The target is UPF0102 protein P261_01676, from Eubacteriales: MDRRQLGACYEQAVAIYLSKIGYQILCMNYTCYFGEIDIIAKEGDELVFIEVKYRSSRSYGDPAEAVTKRKQQKIYLCANHYMKAHRLVDIPCRFDVVAVCKEQIRIIRNAFGGL

The starting binder is a nanobody (VHH): QVQLVESGGGLVQAGDSLRLSCAASGRTFERYVMAWFRQAPGKEREFVAAINDRGDITYYADSVRGRFTISKDNAKNTVNLRMNSLKSEDTAIYYCAARDARRLTDFKDASGYDYWGQGTQVTVSS

Modelled complex:
Amino acid sequence: MDRRQLGACYEQAVAIYLSKIGYQILCMNYTCYFGEIDIIAKEGDELVFIEVKYRSSRSYGDPAEAVTKRKQQKIYLCANHYMKAHRLVDIPCRFDVVAVCKEQIRIIRNAFGGL
Amino acid sequence: QVQLVESGGGLVQAGDSLRLSCAASGRTFERYVMAWFRQAPGKEREFVAAINDRGDITYYADSVRGRFTISKDNAKNTVNLRMNSLKSEDTAIYYCAARDARRLTDFKDASGYDYWGQGTQVTVSS
Repeated sequence: MDRRQLGACYEQAVAIYLSKIGYQILCMNYTCYFGEIDIIAKEGDELVFIEVKYRSSRSYGDPAEAVTKRKQQKIYLCANHYMKAHRLVDIPCRFDVVAVCKEQIRIIRNAFGGL
Repeated sequence: QVQLVESGGGLVQAGDSLRLSCAASGRTFERYVMAWFRQAPGKEREFVAAINDRGDITYYADSVRGRFTISKDNAKNTVNLRMNSLKSEDTAIYYCAARDARRLTDFKDASGYDYWGQGTQVTVSS
């Protein structure tokens, strides 16, 4: 299984897990001119834009690390594009990171700041 | 609700530097996107710079990129705009604005901001 197939497997596993704990999955792999969002979901009344990070081994540093500032900016623009395309206005939103290490899934809610 | 008060404006010469400050009162300052807008006489209010709620991601209008720096101090409830290499076209009233970061809108659009200061005048003479 190559890295692309492995990433797709992990994103699907994350989506299943999130559904079990109360997220409503709205979109997978949303792509626009500005970039990509791995998972778009709702939890409660919040719209949640989710970046999935796979780690093949234990990383040193904060697991919420390391969605780079450049990647965060691309996600912001792409989230705005999604909301405009779906005519979503004034909806509470947040940005989560889901870290996957081996068989463990960890959710970091509000992992980086909003726009 | 949030109340915003700008300070630091004044008359300077082209090439000078100036630092604007915006003091915020009210709860939950750390949840707000902060921005600076400016309005020159006879022109519409235009976007200058924005900073996300945590203070770690910034955006600048092309006309000020590389010369202006926005920063946010959540502990002191302040937002600053350091303006270097000022030009006569920077002459304007500068406004501090705030919006709840959880409400996603176009950060360059003034209509997306809920709270505004009264403005501080910056005049750049040649």

The site takes in a helical face of the target from Lys69 to Lys84, a loop running into the strand at Cys93, and the C-terminal tail from Asn110 to Leu115. The nanobody's CDR2 lies against the tail and the early part of the helix, CDR3 reaches the later part and the strand, and Val33 of CDR1 touches target Leu115. Numbering is sequential along each chain and follows no antibody scheme. All structures and effects on binding here are a prediction model's presumably reasonable guesses, and none has been measured.

The first candidate, with Arg54Ser in CDR2, should bind less avidly than the reference, meaning the best design so far, at present the starting one. Arg54 hydrogen-bonds to the backbone of target Asn110 and Ala111 and lies against Phe112 and Gly113. Serine is probably too short to do the same, though the model cannot place this variant reliably.

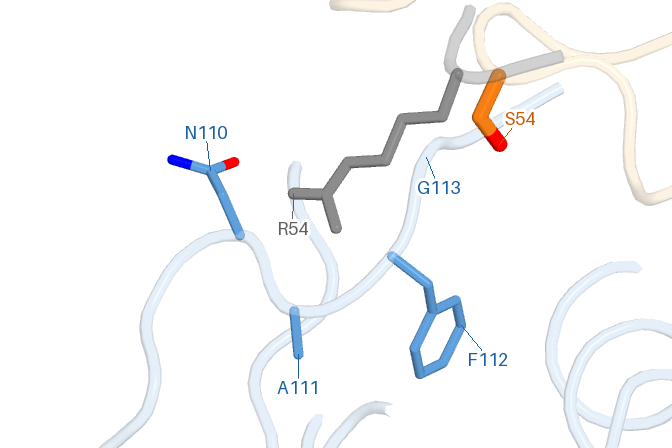
Arg54Ser, with the old side chain in gray, the new one in orange, and target Asn110, Ala111, Phe112 and Gly113 in blue. Each close-up shows one of several predicted models, with close polar atoms joined by dashes; the description keeps to bonds found in a majority of the models.

Judged against the reference, a candidate pairing Arg102Glu and Arg103Lys in CDR3 has a looser predicted hold. Arg102 pairs backbone to backbone with target Cys93, while Arg103 only grazes Asp90 and Ile91. The charge reversal is the more drastic change, but with both made together and the resulting pose uncertain, neither can take the blame.

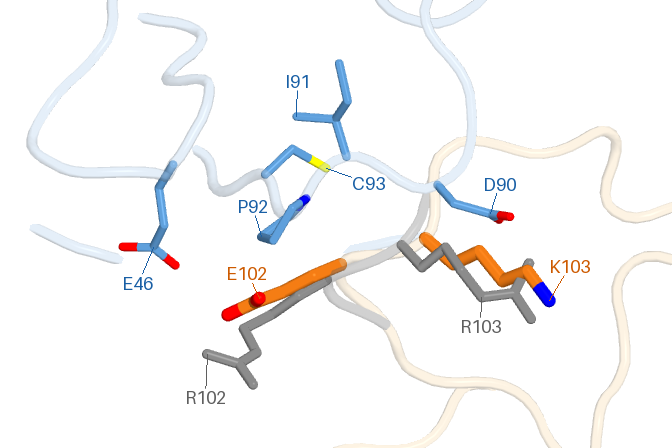
Arg102Glu and Arg103Lys, laid onto the earlier design's pose, with target Glu46 and Asp90 through Cys93.

Arg102Ser alone is likely detrimental to binding, relative to the reference. Serine could in principle keep the main-chain hydrogen bond to target Cys93, so that contact does not explain the loss, and there is no trustworthy pose to show what changes.

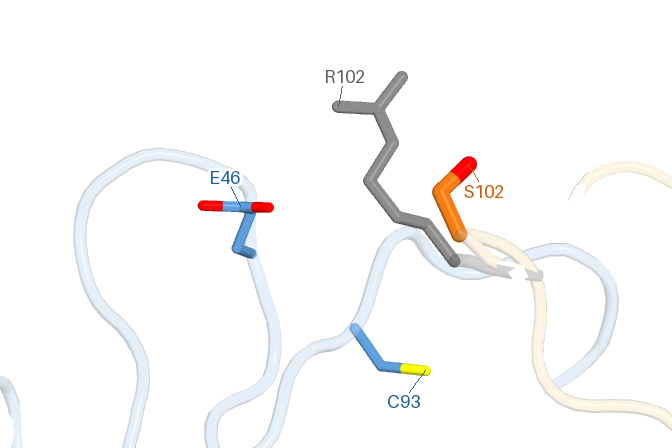
Arg102Ser with target Glu46 and Cys93.

With the reference as the baseline, Asn52Asp in CDR2 lowers predicted affinity. Asn52 hydrogen-bonds to target Tyr76. Aspartate has nearly the same shape but gives up the amide donor and brings a charge, either of which may be unwelcome here. Its own contacts remain uncertain.

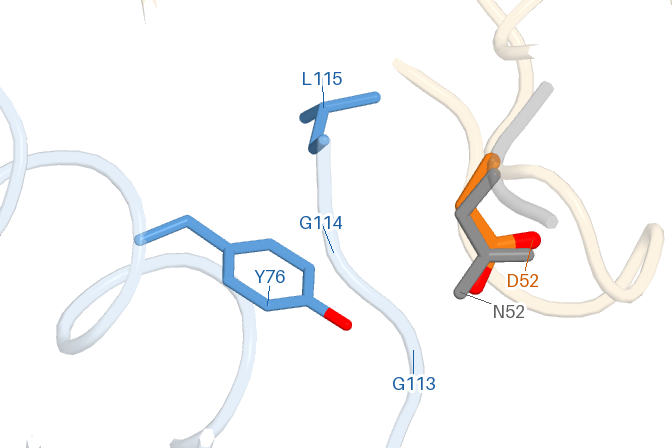
Asn52Asp with target Tyr76, Gly113, Gly114 and Leu115.

For Arg54Met, computed affinity is lower than the reference's. Methionine keeps much of arginine's length and might still rest on target Phe112 and Gly113, but it cannot donate hydrogen bonds to the Asn110 and Ala111 backbone. Reach alone seems insufficient, although the variant has no dependable pose.

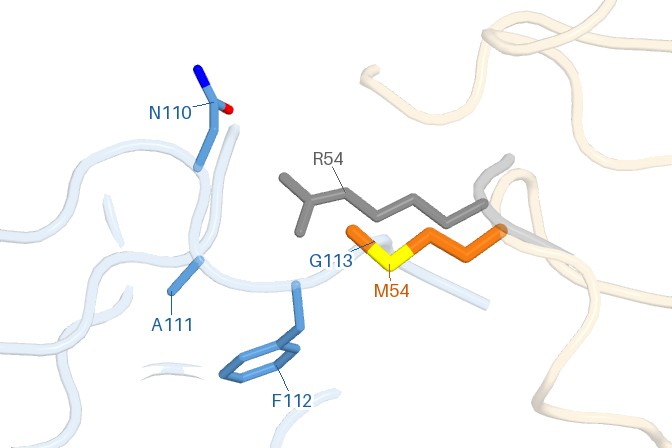
Arg54Met with target Asn110 through Gly113.

The binder with Leu104Met in CDR3 should bind about as avidly as the reference. Leucine sits against target Ala79, Asn80, Met83 and Cys93. Methionine loses Asn80, adds Phe49, Tyr76 and Phe95, and pairs its backbone with Ile91. This wider hydrophobic contact brings no evident return, and the swap is not kept.

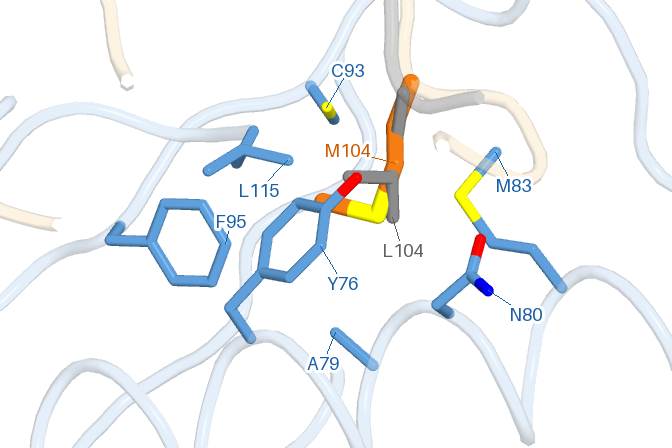
Leu104Met among target residues including Tyr76, Ala79, Met83, Cys93 and Phe95.

Against the reference, the modelled hold of the CDR2 variant Asp56Ala is neither firmer nor looser. Asp56 leans on target Lys69, and the result suggests that its carboxylate contributes little, though the alanine variant cannot be positioned with confidence. The starting design remains the reference.

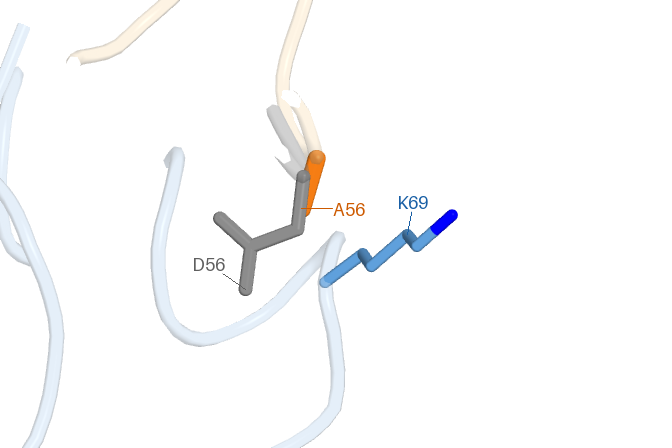
Asp56Ala with target Lys69.

Ile57Phe, next door in CDR2, is likely to benefit binding greatly. Isoleucine contacts target Lys69, Gln72, Gln73 and Tyr76. Phenylalanine keeps Gln73 and Tyr76 and trades the others for Leu77 and Leu115, so the ring plausibly bridges hydrophobic surfaces on the helix and tail. Nearby, binder Asn52 gains a hydrogen bond to the target Gly114 backbone and Asp56 gains one to Tyr76, while binder Leu104 loses touch with Ala79. This candidate becomes the reference.

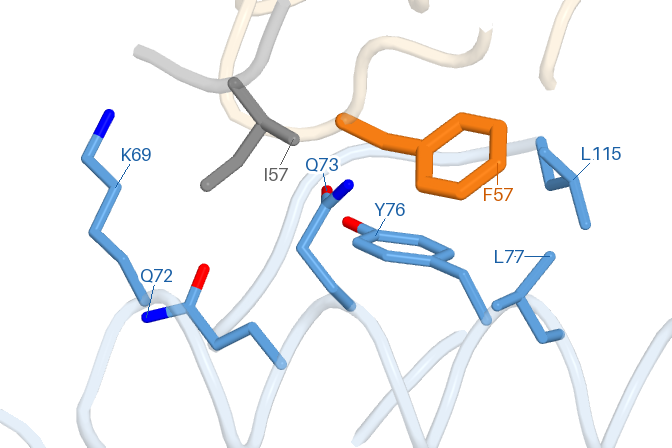
Ile57Phe with target Lys69, Gln72, Gln73, Tyr76, Leu77 and Leu115.

From that baseline, Val33Ala in CDR1 together with the reversion Phe57Ile lowers expected affinity. Ala33 touches target Leu115 as valine does. Ile57 gives up the ring's contacts with Tyr76 and Leu77, and binder Asn52 and Asp53 lose their hydrogen bonds to the target Gly114 backbone. The previous candidate makes loss of the ring the likely cause, leaving the alanine's own effect unresolved.

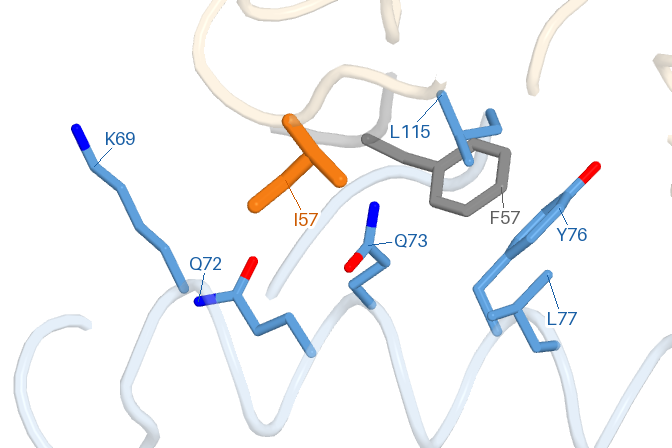
Phe57Ile with target Lys69, Gln72, Gln73, Tyr76, Leu77 and Leu115.

For Arg54Tyr combined with Thr105Asn in CDR3, predicted affinity is far below the reference's. Here Arg54 hydrogen-bonds to the target Asn110 backbone and rests on Phe112 and Gly113, whereas Thr105 merely brushes Asn80, Met83, Asp90 and Leu115. Earlier swaps cast suspicion on losing the arginine, but no reliable complex emerges and the effects cannot be separated.

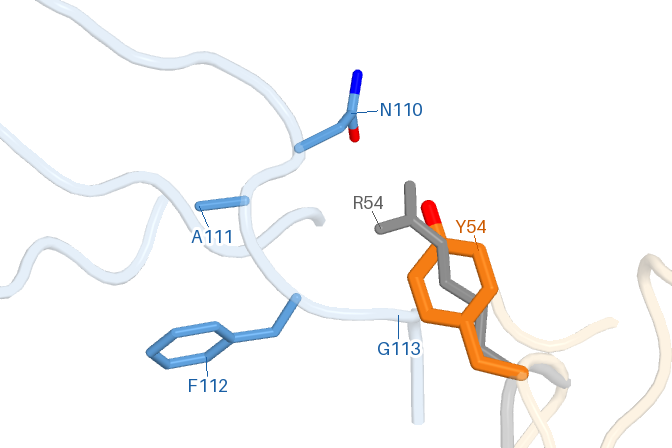
Arg54Tyr, laid onto the earlier design's pose, with target Asn110 through Gly113.

The binder with Arg54Met, now on the Phe57 background, should bind less avidly than the reference. This time the methionine can be placed: it retains contact with target Gly113 but loses Phe112 and the hydrogen bond to Asn110. That supports the idea that the tail's backbone favors a long side chain ending in hydrogen-bond donors.

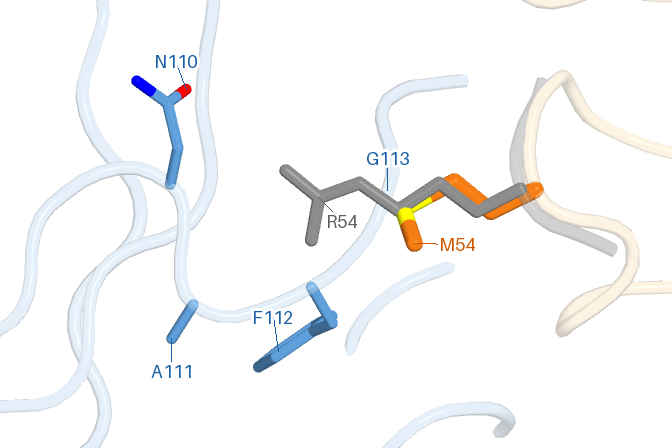
Arg54Met with target Asn110, Ala111, Phe112 and Gly113.

Judged against the reference, a candidate with Leu104Ser and Lys108Leu, both in CDR3, has a firmer predicted hold. In the Phe57 design, Leu104 contacts target Phe49, Met83, Ile91 and Cys93, and its main chain pairs with Asp90 and Ile91. Serine keeps that pairing and the Met83 and Ile91 contacts, while its hydroxyl bonds to the backbone of Leu88, Asp90 and Ile91.

Meanwhile, replacing Lys108 removes a positive charge close to target Lys84, and the leucine only skims Asn80. Better hydrogen bonding, relief of repulsion or both could account for the gain. Both swaps pass into the new reference, where binder Asp56 leaves target Tyr76 to bond with Lys69, and Phe57 picks up Lys69 and Gln72.

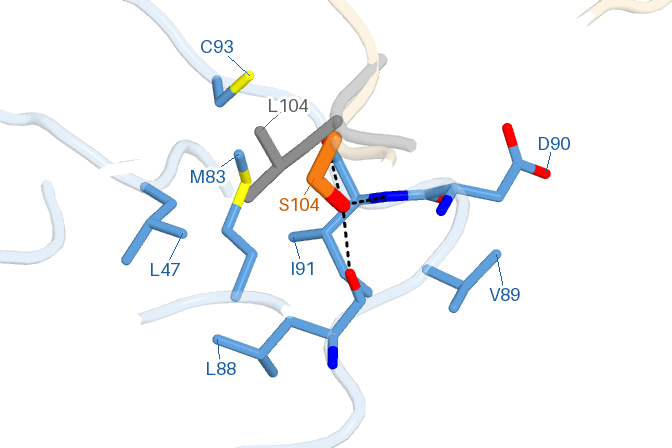
Leu104Ser among target residues including Met83, Leu88, Asp90 and Ile91.

Arg102Ser is likely detrimental to binding relative to this reference too. The main-chain bond to target Cys93 disappears, leaving serine in only glancing contact with Ile91, Pro92 and Cys93, and CDR2 contacts rearrange as well. Perhaps the arginine side chain helps hold the CDR3 backbone where it can pair with the strand.

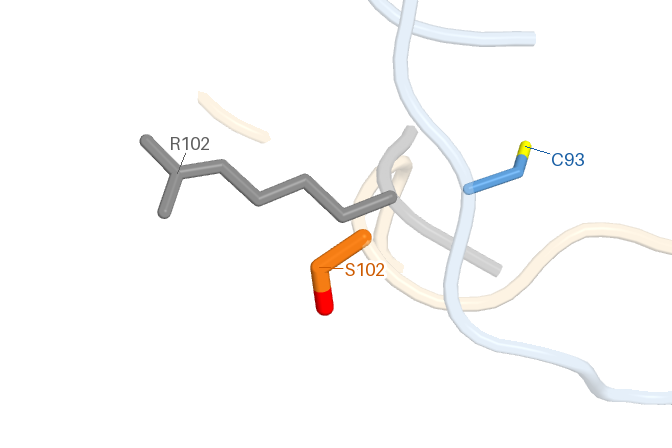
Arg102Ser with target Cys93.

With the reference as the baseline, Ser104Tyr lowers computed affinity. Tyrosine reaches target Ala79, Asn80, Met83, Cys93, Phe95 and Leu115 and bonds to the Tyr76 backbone, but of serine's hydrogen bonds to the loop it keeps only the main-chain link to Ile91. As with methionine, broader packing fails to pay, suggesting that a close polar fit to the loop is worth more.

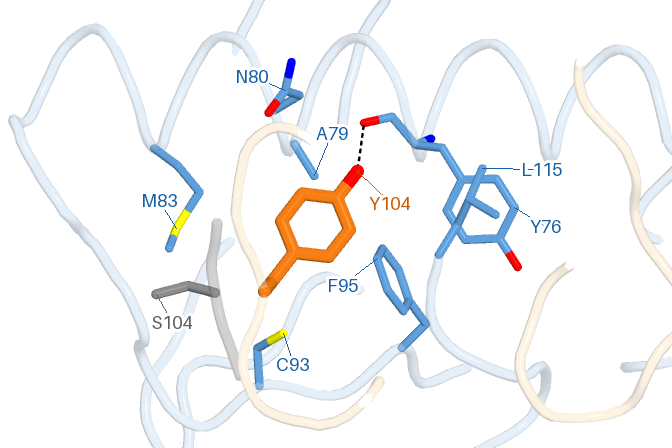
Ser104Tyr with target Tyr76, Ala79, Asn80, Met83, Cys93, Phe95 and Leu115.

For Asp53Gln in CDR2, expected affinity is far lower than the reference's. Aspartate hydrogen-bonds to the backbone of target Gly114, whereas glutamine simply rests against Gly113. Binder Asn52 also loses its bond to Tyr76, and Arg54 and Ala101 lose contacts with the tail glycines. A short carboxylate seems to fit this spot in a way the longer, neutral amide cannot.

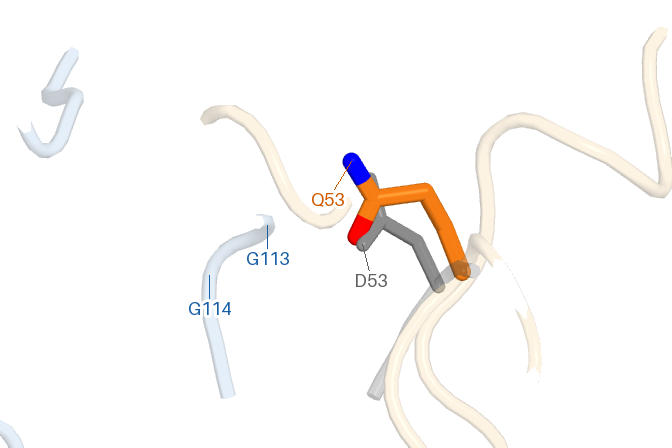
Asp53Gln with target Gly113 and Gly114.

The binder with Asp56Phe should bind far less avidly than the reference. The hydrogen bond from the Asp56 backbone to target Lys69 is lost, and the ring scarcely meets Lys69, Gln72 or Phe112. Binder Phe57 trades Lys69 and Gln72 for Leu77, and Tyr59 loses Gln73. Since alanine is tolerated in the starting design, bulk disturbing CDR2 is a likelier explanation than the missing charge.

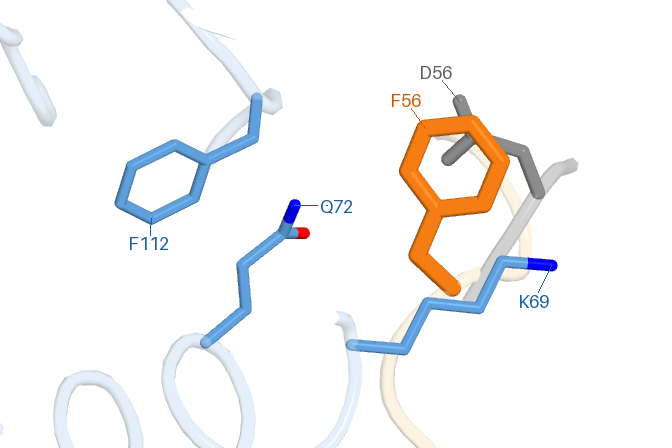
Asp56Phe with target Lys69, Gln72 and Phe112.

Against the reference, the Phe57Glu variant's modelled hold is far looser. Phe57 lies across target Lys69, Gln72, Gln73, Tyr76 and Leu115. Glutamate yields no credible pose, but a carboxylate is presumably a poor substitute for a broad nonpolar ring, even with a lysine nearby.

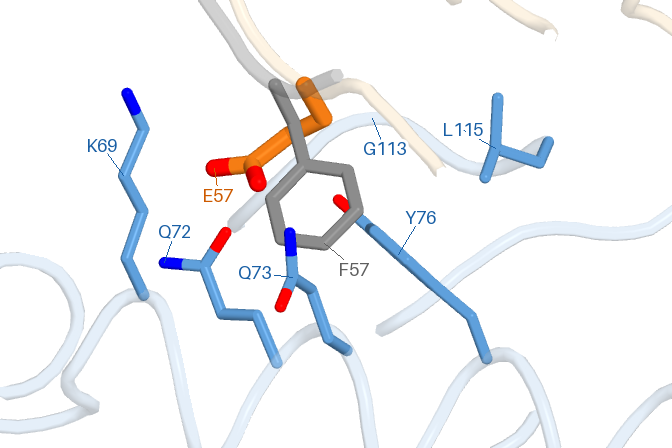
Phe57Glu with target Lys69, Gln72, Gln73, Tyr76, Gly113 and Leu115.

Val33Ala on its own is likely beneficial for binding, relative to the reference. Alanine still touches target Leu115, binder Ala50 now joins it, and Asp53 adds a main-chain bond to the Gly114 backbone. The smaller side chain may let the tail settle closer. This also points to Phe57Ile as the liability in the earlier pairing, although the backgrounds differ. The swap is kept.

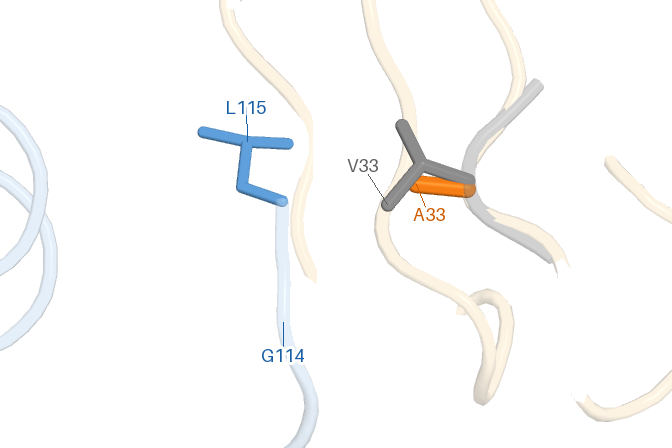
Val33Ala with target Gly114 and Leu115.

The best design overall carries Val33Ala, Ile57Phe, Leu104Ser and Lys108Leu. Its interface is modelled with confidence, and it is predicted to bind far better than the start. Its sequence is: QVQLVESGGGLVQAGDSLRLSCAASGRTFERYAMAWFRQAPGKEREFVAAINDRGDFTYYADSVRGRFTISKDNAKNTVNLRMNSLKSEDTAIYYCAARDARRSTDFLDASGYDYWGQGTQVTVSS

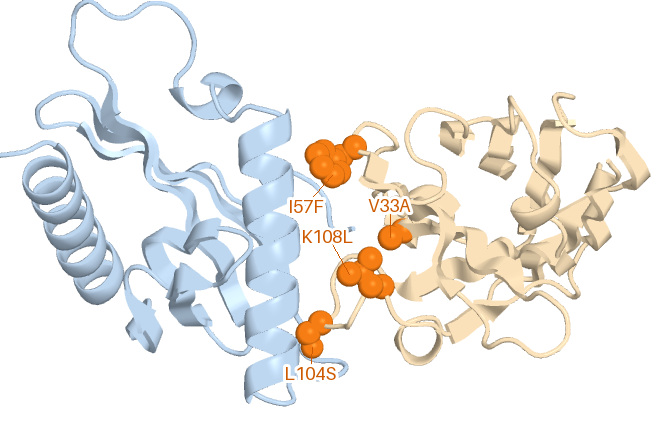
The whole final complex, with the target in pale blue, the binder in pale orange and the side chains that differ from the start as orange spheres.

The predictions favor a binder that holds the target's helix and tail together. The clearest gain comes from phenylalanine at binder position 57, spanning target Tyr76 and Leu115, with a small alanine at 33 also meeting Leu115. Around them, CDR2 does best with specific polar groups: the Asn52 amide for target Tyr76, the short Asp53 carboxylate for the Gly114 backbone, and the long Arg54 for the backbone of Asn110 and Ala111.

In CDR3, they favor Arg102, whose backbone pairs with target Cys93, and a small hydroxyl at 104 for the target's Leu88 to Ile91 loop, together with an uncharged residue at 108, these last two having been introduced as a pair. The final model also has salt bridges from binder Arg103 to target Asp90 and from Asp106 to Lys84, with Phe107 against Leu77, Asn80 and Leu115, though no candidate tests these individually. The predictions argue against bulky rings at binder positions 56 and 104, acids at 52 and 57, glutamine at 53, and giving up the arginine at 54 or 102.